A loop carrying three phenylalanines, two of them side by side, is the most distinctive feature of this site on a Mov34/MPN/PAD-1 family protein from Bacteroidota. The binder was a nanobody of 118 residues, numbered sequentially along the chain rather than by an antibody scheme. All structures and outcomes were computed, and no binding was measured.

Target sequence: MSNMCKAIRFKLPNNEILQINGDVIKKLSSFKQIESKSTEAGGILLGRIIKETNHLIIDELTIPSHNDVRKRFYFKRNKNSHQEIVDIRWLESDKTENYFGEWHTHAEDIPIPSSVDKNDWRRRVKEDKLFLFFLISIIVGRKNIGVWLTDKNKKTVKLRKINVGI

Starting nanobody: EVQLVESGGGLVQPGGSLRLSCTASGMTSGSFEIGWYRQAPGNQRELAATINSIDLANYADSVKGRFTISRDKNTVYLQMNSLKPEDTAVYYCHLALQENWRDSPTYWGQGTQVTVSS

Backbone model:
Amino acid sequence: MSNMCKAIRFKLPNNEILQINGDVIKKLSSFKQIESKSTEAGGILLGRIIKETNHLIIDELTIPSHNDVRKRFYFKRNKNSHQEIVDIRWLESDKTENYFGEWHTHAEDIPIPSSVDKNDWRRRVKEDKLFLFFLISIIVGRKNIGVWLTDKNKKTVKLRKINVGI
Amino acid sequence: EVQLVESGGGLVQPGGSLRLSCTASGMTSGSFEIGWYRQAPGNQRELAATINSIDLANYADSVKGRFTISRDKNTVYLQMNSLKPEDTAVYYCHLALQENWRDSPTYWGQGTQVTVSS
């Protein structure tokens, strides 16, 4: 039996935890742009706030749909296709599963956000009603996953991973 | 039912300090933003400072470096230092709750007068 993908945890600015569940990590990893011709993938992050601790859990994502624009260095999700999934999951979860942010892939080993990524994230926090009052963004590289937080001041910070066993 | 209980305010000389507080009760969501907006006579209500559920603060440029917002659970504090006559206003506690990605009810306190005068 091979090892299961384990959850990854990140420290939020207030020292609370953002956890990305192992099944989400597995799905994100399956979209890595390993081959030189691979197109970008992306979607929406869904999650919930743990009532007793106020920790954040990302436990679900949407995946690319046929209406999305996918190129080697560009991904634009079809808003209606992904919105329908968000709405369904919100209802099915008895209104506990909410929009947390966005994910996409980069054709590079250690992902960093591009100017296009940062402008999109700033636009989202300015224009959209965000469940969290901030946006969580995941970029999946070939060797690593990065997680960023963008707030209303349009400041984007990379979240620090919490290492298990240290 | 959501309730906001405000305290603080008053009259101070230029360069002085005041501390406002606002306690929110009856909140139904762990996703929120709380803080103060202020309104001087003849002006529109404007942001002074807010803080969200993960303690990210947002300040108006006019108060940055002089005001500090902080939070202890459901109580938020606004420490106002180096006060200027231009800071004279009614300060309203404001709470925005995100119950879901579609609904964001907001709540206002009764307002607290802050007067900076020699």

In the starting model, CDR1 and CDR3 met target F131 and F133, and binder E33 formed a salt bridge with target K152. CDR2 lay against target P13, N14 and F134, while the tip of CDR3 reached the helix bearing Q83, V86, D87 and W90. Each mutant was compared with the parent sequence, the best design up to that point.

## Mutant 1

D55G/A96Y/N100Y scored far below the parent sequence. Binder D55, A96 and N100 had rested on target N14, F133 and W90, respectively, but the mutant yielded no reliable binding mode. Two bulky rings or a more flexible CDR2 may have spoiled the fit, though no single substitution could be blamed.

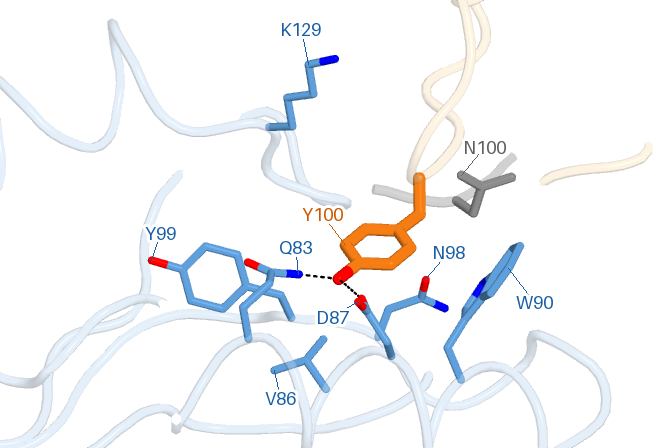
N100Y near target D87 and W90, with the old side chain in gray, the new one in orange and target residues in blue. Here and below, any dashes link polar atoms that lie close in one sampled model; the text follows the consensus of the predictions, so the two can differ.

## Mutant 2

Q98R scored above the parent sequence and replaced it. In CDR3, the glutamine had touched target K129, L130, F131 and F133, whereas the arginine kept only the two phenylalanines. Its long, flat-ended side chain can lie well against aromatic rings. The neighboring residues may also have contributed: binder N100 reached target K95, and binder W101 gained contact with target W90 and a backbone hydrogen bond to target N98.

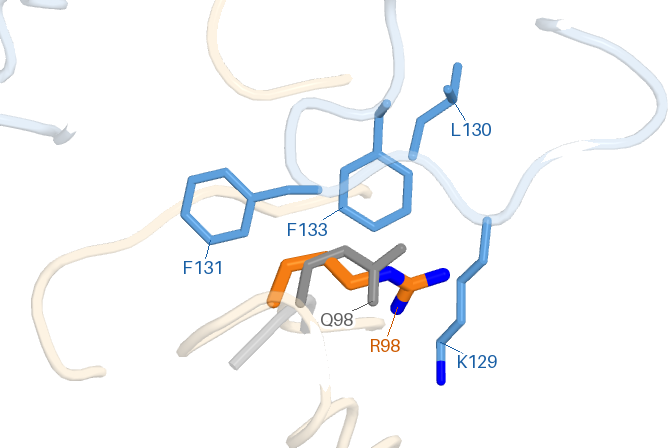
Q98R beside target K129, L130, F131 and F133.

## Mutant 3

With D55T, the design scored well below the parent sequence. Both side chains touched target N14, but binder A57 lost its backbone hydrogen bond to target N153 and binder N100 left target K95. Removing the charge or adding a branch near the backbone may have unsettled CDR2, although the contacts gave no clear cause.

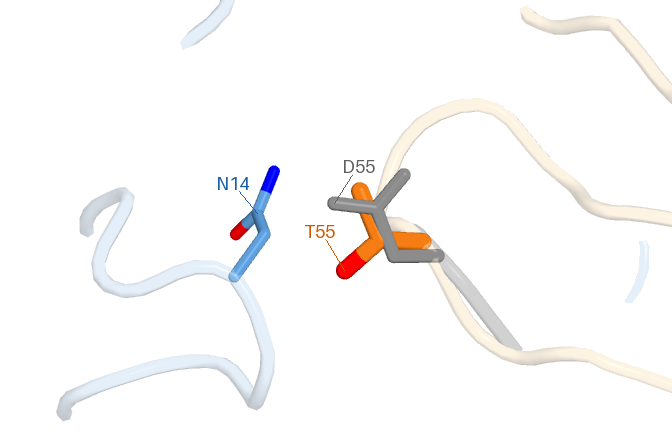
D55T next to target N14.

## Mutant 4

S29L/R98L/R102H scored far below the parent sequence. Binder S29 had contacted target K51, R98 had covered F131 and F133, and R102 had lain against W90. No dependable complex was predicted for the mutant. Losing two long, charged CDR3 side chains was a plausible cause, but could not be separated from the CDR1 substitution.

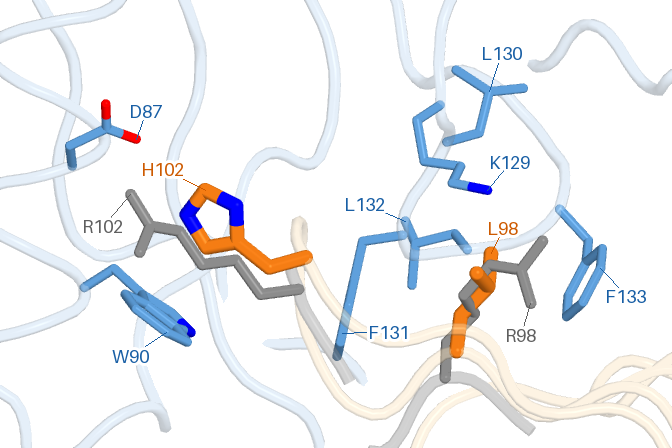
R98L and R102H with target D87, W90 and the K129 to F133 segment.

## Mutant 5

R98N scored level with the parent sequence, so the arginine stayed. The asparagine preserved contact with target F131 and F133 and added hydrogen bonds to the backbone of L130 and F131. A positive charge therefore seemed unnecessary here, since a short amide that engaged the loop backbone served about as well.

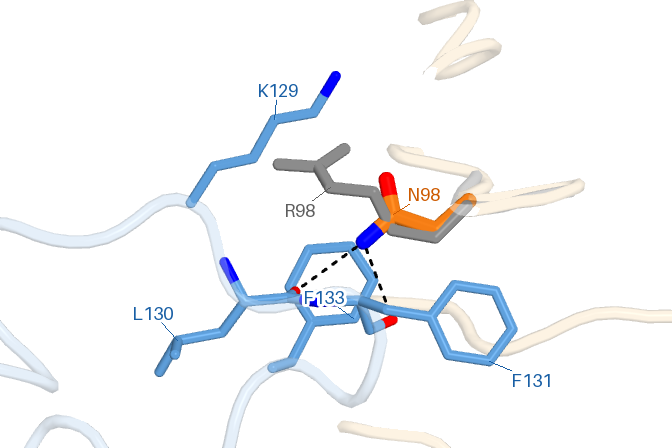
R98N against target L130, F131 and F133.

## Mutant 6

I54V made no appreciable difference and was not kept. Like isoleucine, valine sat against target P13, N14 and F134, and it added contact with L12 and a main-chain hydrogen bond with N14. Either branched hydrophobic residue appeared to suit this CDR2 position. Binder N58 gained a hydrogen bond to target N153. The two contacts lost with D55T disappeared here too, suggesting that they alone had not caused that decline.

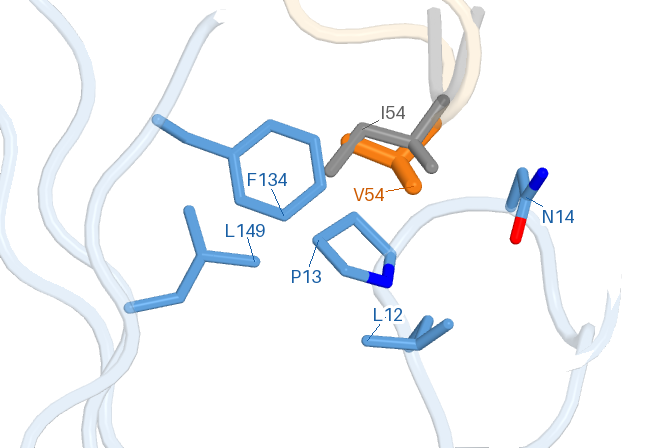
I54V among target L12, P13, N14 and F134.

## Mutant 7

S53L scored above the parent sequence and was carried forward. The serine had offered only a backbone hydrogen bond to target N14. Leucine instead nestled against target I49, N54 and F134, with its backbone bonded to N54, and probably helped by covering hydrophobic surface that serine could not. Binder N52 also reached target F134 and binder E99 made a backbone bond to target W90, while the contacts that N100 and W101 had gained with Q98R were lost.

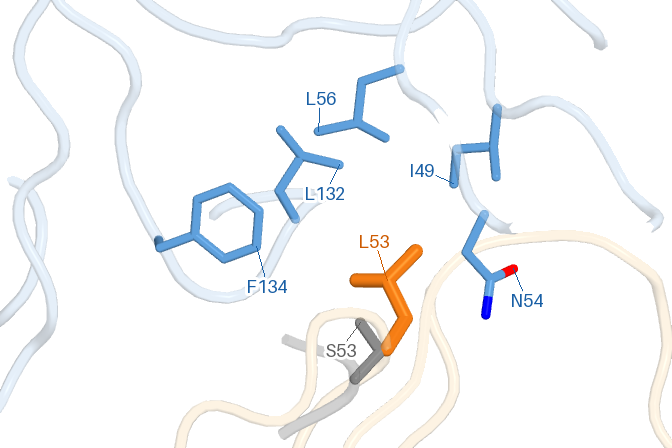
S53L beside target I49, N54 and F134.

## Mutant 8

L56R in the binder scored far below the parent sequence. The arginine retained the leucine's contact with target P13 and added a salt bridge to D151, while the backbone bond of binder L53 shifted from target N54 to N14. The ion pair may not have repaid the cost of placing a charge at a partly hydrophobic spot near target K154 and K155.

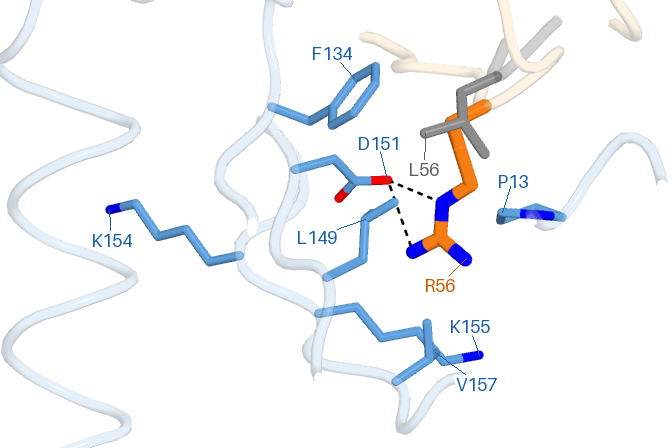
L56R near target P13, D151, K154 and K155.

## Mutant 9

The triple mutant F32L/L53Y/N100L scored well below the parent sequence. Binder F32 had grazed target F133, L53 had fitted against I49, N54 and F134, and N100 had rested on W90. The mutant could not be placed on the target with confidence. Tyrosine may have been too large for the space that leucine filled, but the other substitutions could equally have contributed.

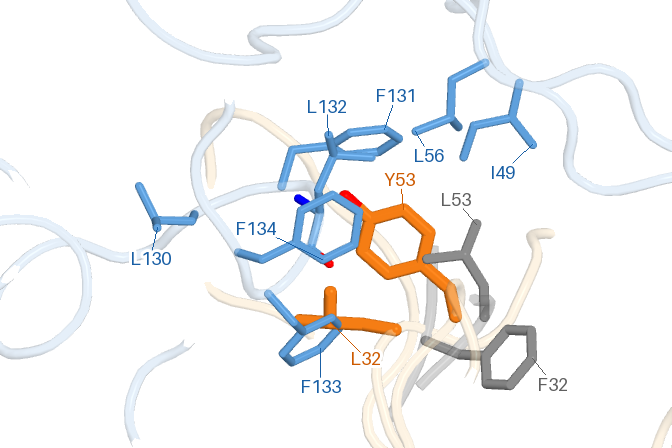
L53Y and F32L, laid onto the earlier design's pose, near target I49, F133 and F134.

## Mutant 10

A96E scored on a par with the parent sequence and was set aside. Alanine and glutamate both touched target F133, the latter presumably through its methylene groups, so this CDR3 position had room for a longer, charged residue. Binder N52 lost contact with target F134 and binder L53 lost its bond to target N54, at no evident net cost.

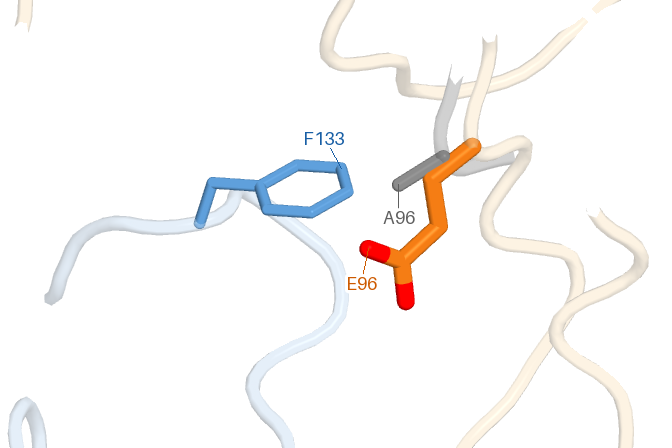
A96E against target F133.

## Mutant 11

F32Y/A96E/W101N scored above the parent sequence and became the new parent. Binder Y32 only brushed target N54 and F133, and E96 stayed on F133. W101 had lain against target Q83 and V86 and hydrogen-bonded to D87, whereas the smaller N101 bonded to Q83 and touched Y99. Elsewhere, binder M27 and D55 gained hydrogen bonds to target K51 and N14, respectively, and binder N58 reached target K152.

Because A96E alone had been neutral, the gain probably involved F32Y, W101N or the combination. A small polar residue may suit the largely polar helix face, but its effect was not isolated.

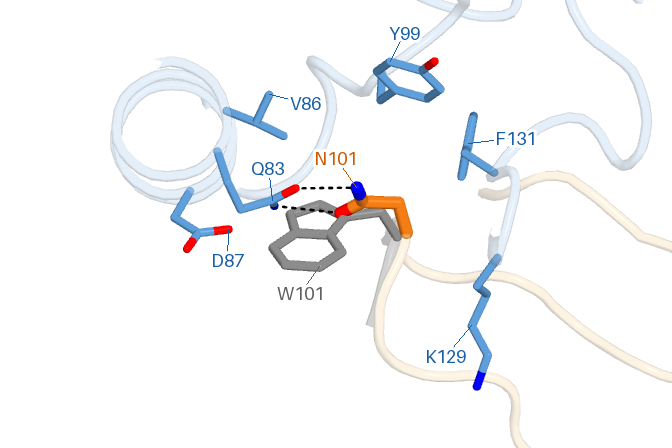
W101N among target Q83, V86, D87 and Y99.

## Mutant 12

E99P scored neither above nor below the parent sequence, which was retained. Proline kept the backbone hydrogen bond to target W90 and added one to target N98, while binder M27 lost its bond to target K51. This CDR3 position apparently worked through its main chain and did not need the acidic group.

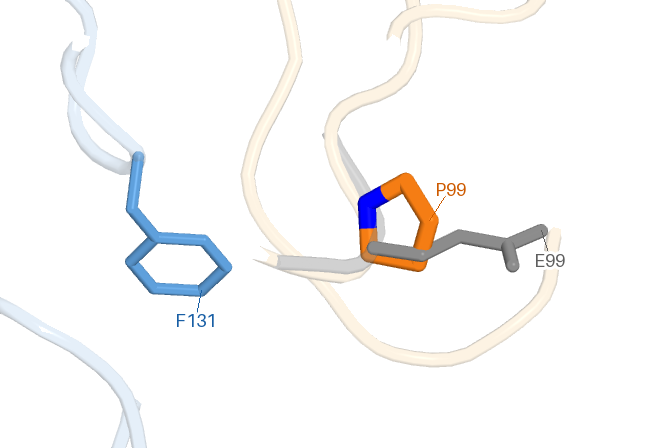
E99P with target F131.

## Mutant 13

N101D scored about the same as the parent sequence and was not adopted. Aspartate kept the hydrogen bond to target Q83, but gave up Y99 and brought a negative charge close to D87. Binder S31 gained a bond to the backbone of target L132, while binder M27 and D55 lost their hydrogen bonds. Any repulsion seemed to be mild or offset.

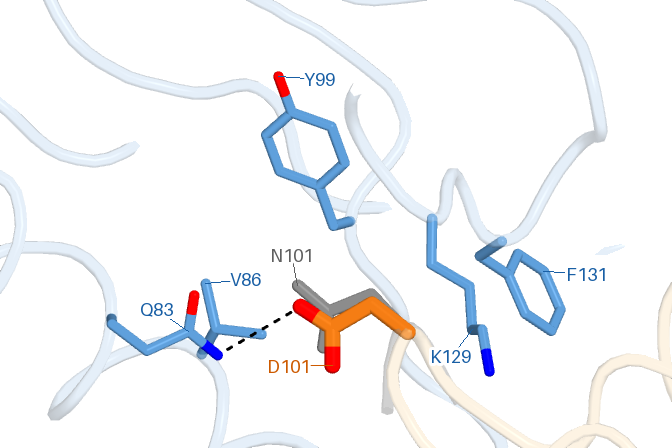
N101D near target Q83, V86 and Y99.

## Mutant 14

S104W left the standing of the design unchanged and was dropped. Late in CDR3, the serine had scarcely reached target K129, while tryptophan lay against both K129 and L130. Other contacts were exchanged: binder S29, S31 and N101 gained interactions, and D55, R98 and E99 each lost one. The larger ring appeared to rearrange the interface without improving it.

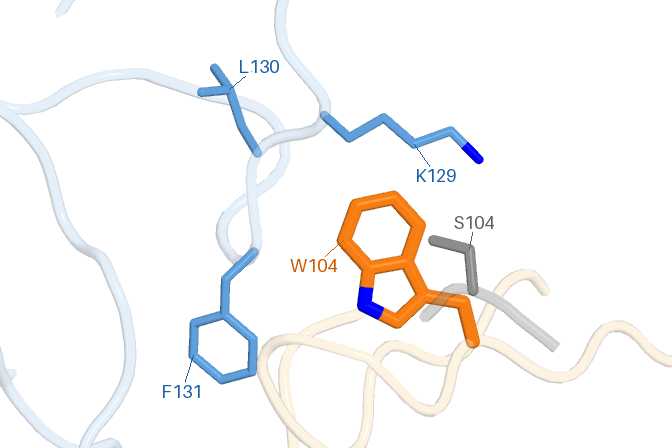
S104W beside target K129, L130 and F131.

## Mutant 15

N58H scored alongside the parent sequence and did not replace it. At the end of CDR2, histidine kept the asparagine's contact with target K152 and added a hydrogen bond to N153. That gain may have been canceled by binder L53 leaving target F134 and by the loss of the M27 and D55 hydrogen bonds.

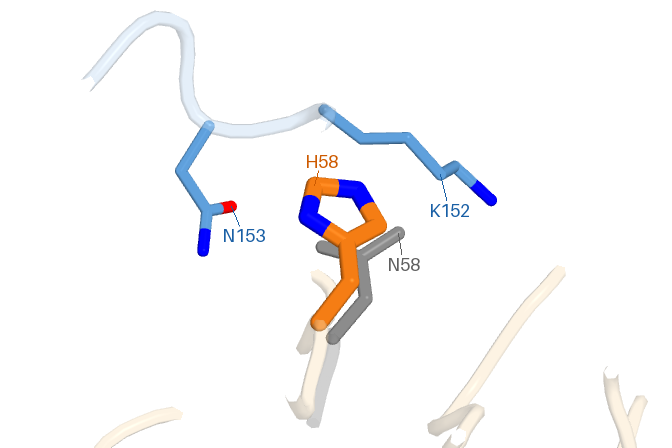
N58H next to target K152 and N153.

## Mutant 16

With T50K, the design scored much as the parent sequence did, and the threonine remained. It had only skimmed target K152, and the substitution put a second positive charge near that residue. Binder N58 lost contact with K152, and binder L53 with target F134. The contacts did not explain the tolerance, although a flexible lysine can turn its charge toward solvent.

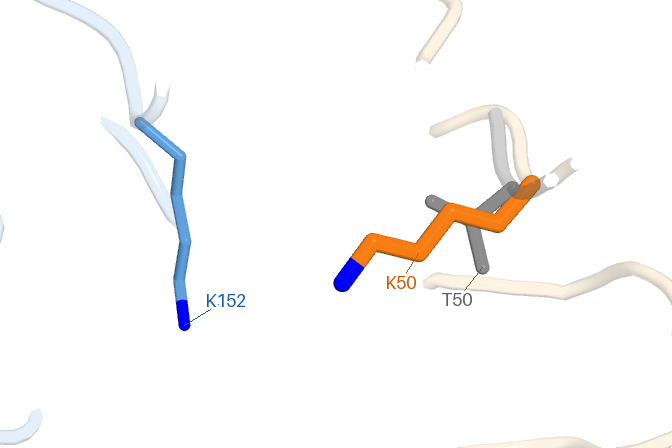
T50K near target K152.

## Mutant 17

E33Q/N52Q/N100Y scored far below the parent sequence. Binder Q33 still touched target F133 but lacked the salt bridge to K152. Q52 made fuller contact with target F134 than the asparagine had, and Y100 stayed on W90 while adding a hydrogen bond to D87. Binder L53 left F134, and the M27 and D55 hydrogen bonds broke, as had happened harmlessly with N58H. The lost salt bridge was a plausible cause, but so was the replacement of N100, shared with two earlier low-scoring mutants.

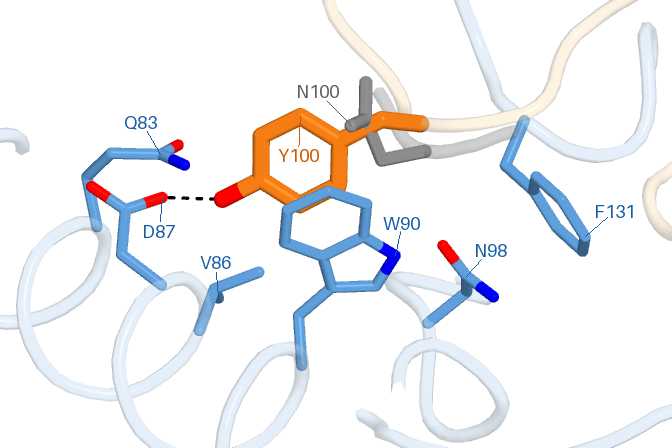
N100Y beside target D87 and W90.

## Mutant 18

N101S scored even with the parent sequence and was not kept. Serine gave up the hydrogen bond to target Q83 and made only glancing contact with target N98, Y99, K129 and F131. Binder S104 settled against target K129, and binder D55 lost its bond to target N14. Since asparagine, aspartate and serine performed alike, the Q83 bond appeared dispensable.

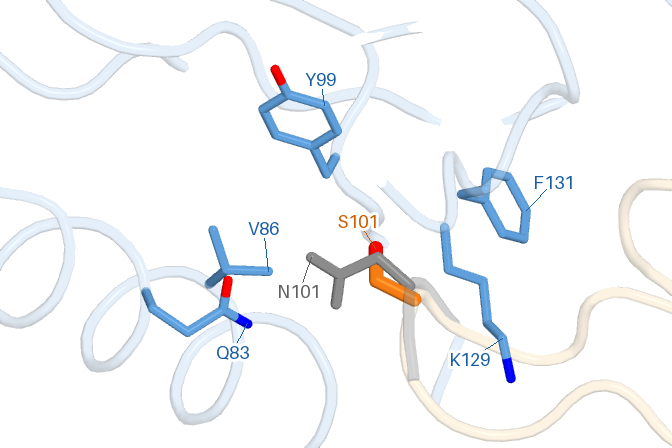
N101S near target Q83, Y99, K129 and F131.

## The final design and the target's preferences

The best design was mutant 11, which carried F32Y/S53L/A96E/Q98R/W101N. It scored far above the starting nanobody, and its interface was predicted with confidence.

Final sequence: EVQLVESGGGLVQPGGSLRLSCTASGMTSGSYEIGWYRQAPGNQRELAATINLIDLANYADSVKGRFTISRDKNTVYLQMNSLKPEDTAVYYCHLELRENNRDSPTYWGQGTQVTVSS

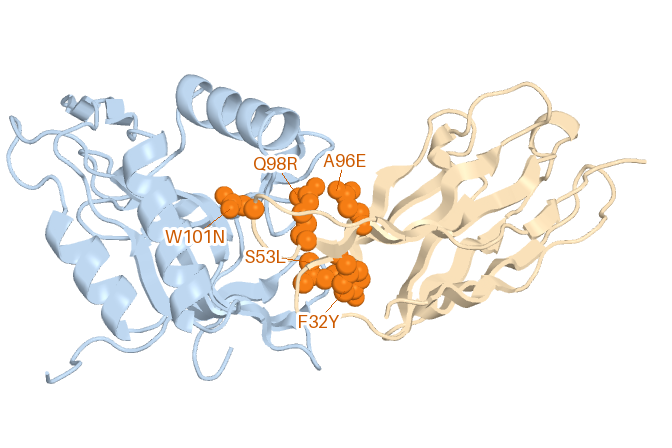
The final complex, with the target in pale blue, the binder in pale orange and side chains that differ from the start as orange spheres.

The predictions favored a binder that covered the target's phenylalanine loop from two sides. Binder S31, E33, E96 and R98 gathered around target F131 and F133, with arginine or asparagine preferred to glutamine at position 98. Around target F134, CDR2 did best with aliphatic side chains: leucine at 53 toward I49, isoleucine or valine at 54, and leucine at 56 against P13.

Polar contacts bordered this core. The best model paired binder D55 with target N14, E33 with K152 and R102 with D87, although the latter two were never tested individually. Small polar residues were interchangeable at binder position 101, and positions 50, 58, 96, 99 and 104 each tolerated a substitution without gain.

The predictions argued most directly against threonine at binder position 55 and arginine at 56. Evidence against tyrosine at 53 or 96, leucine at 98 and larger hydrophobic residues at 100 was weaker, as it came only from combined substitutions. An added hydrogen bond or salt bridge did not in itself ensure better predicted binding.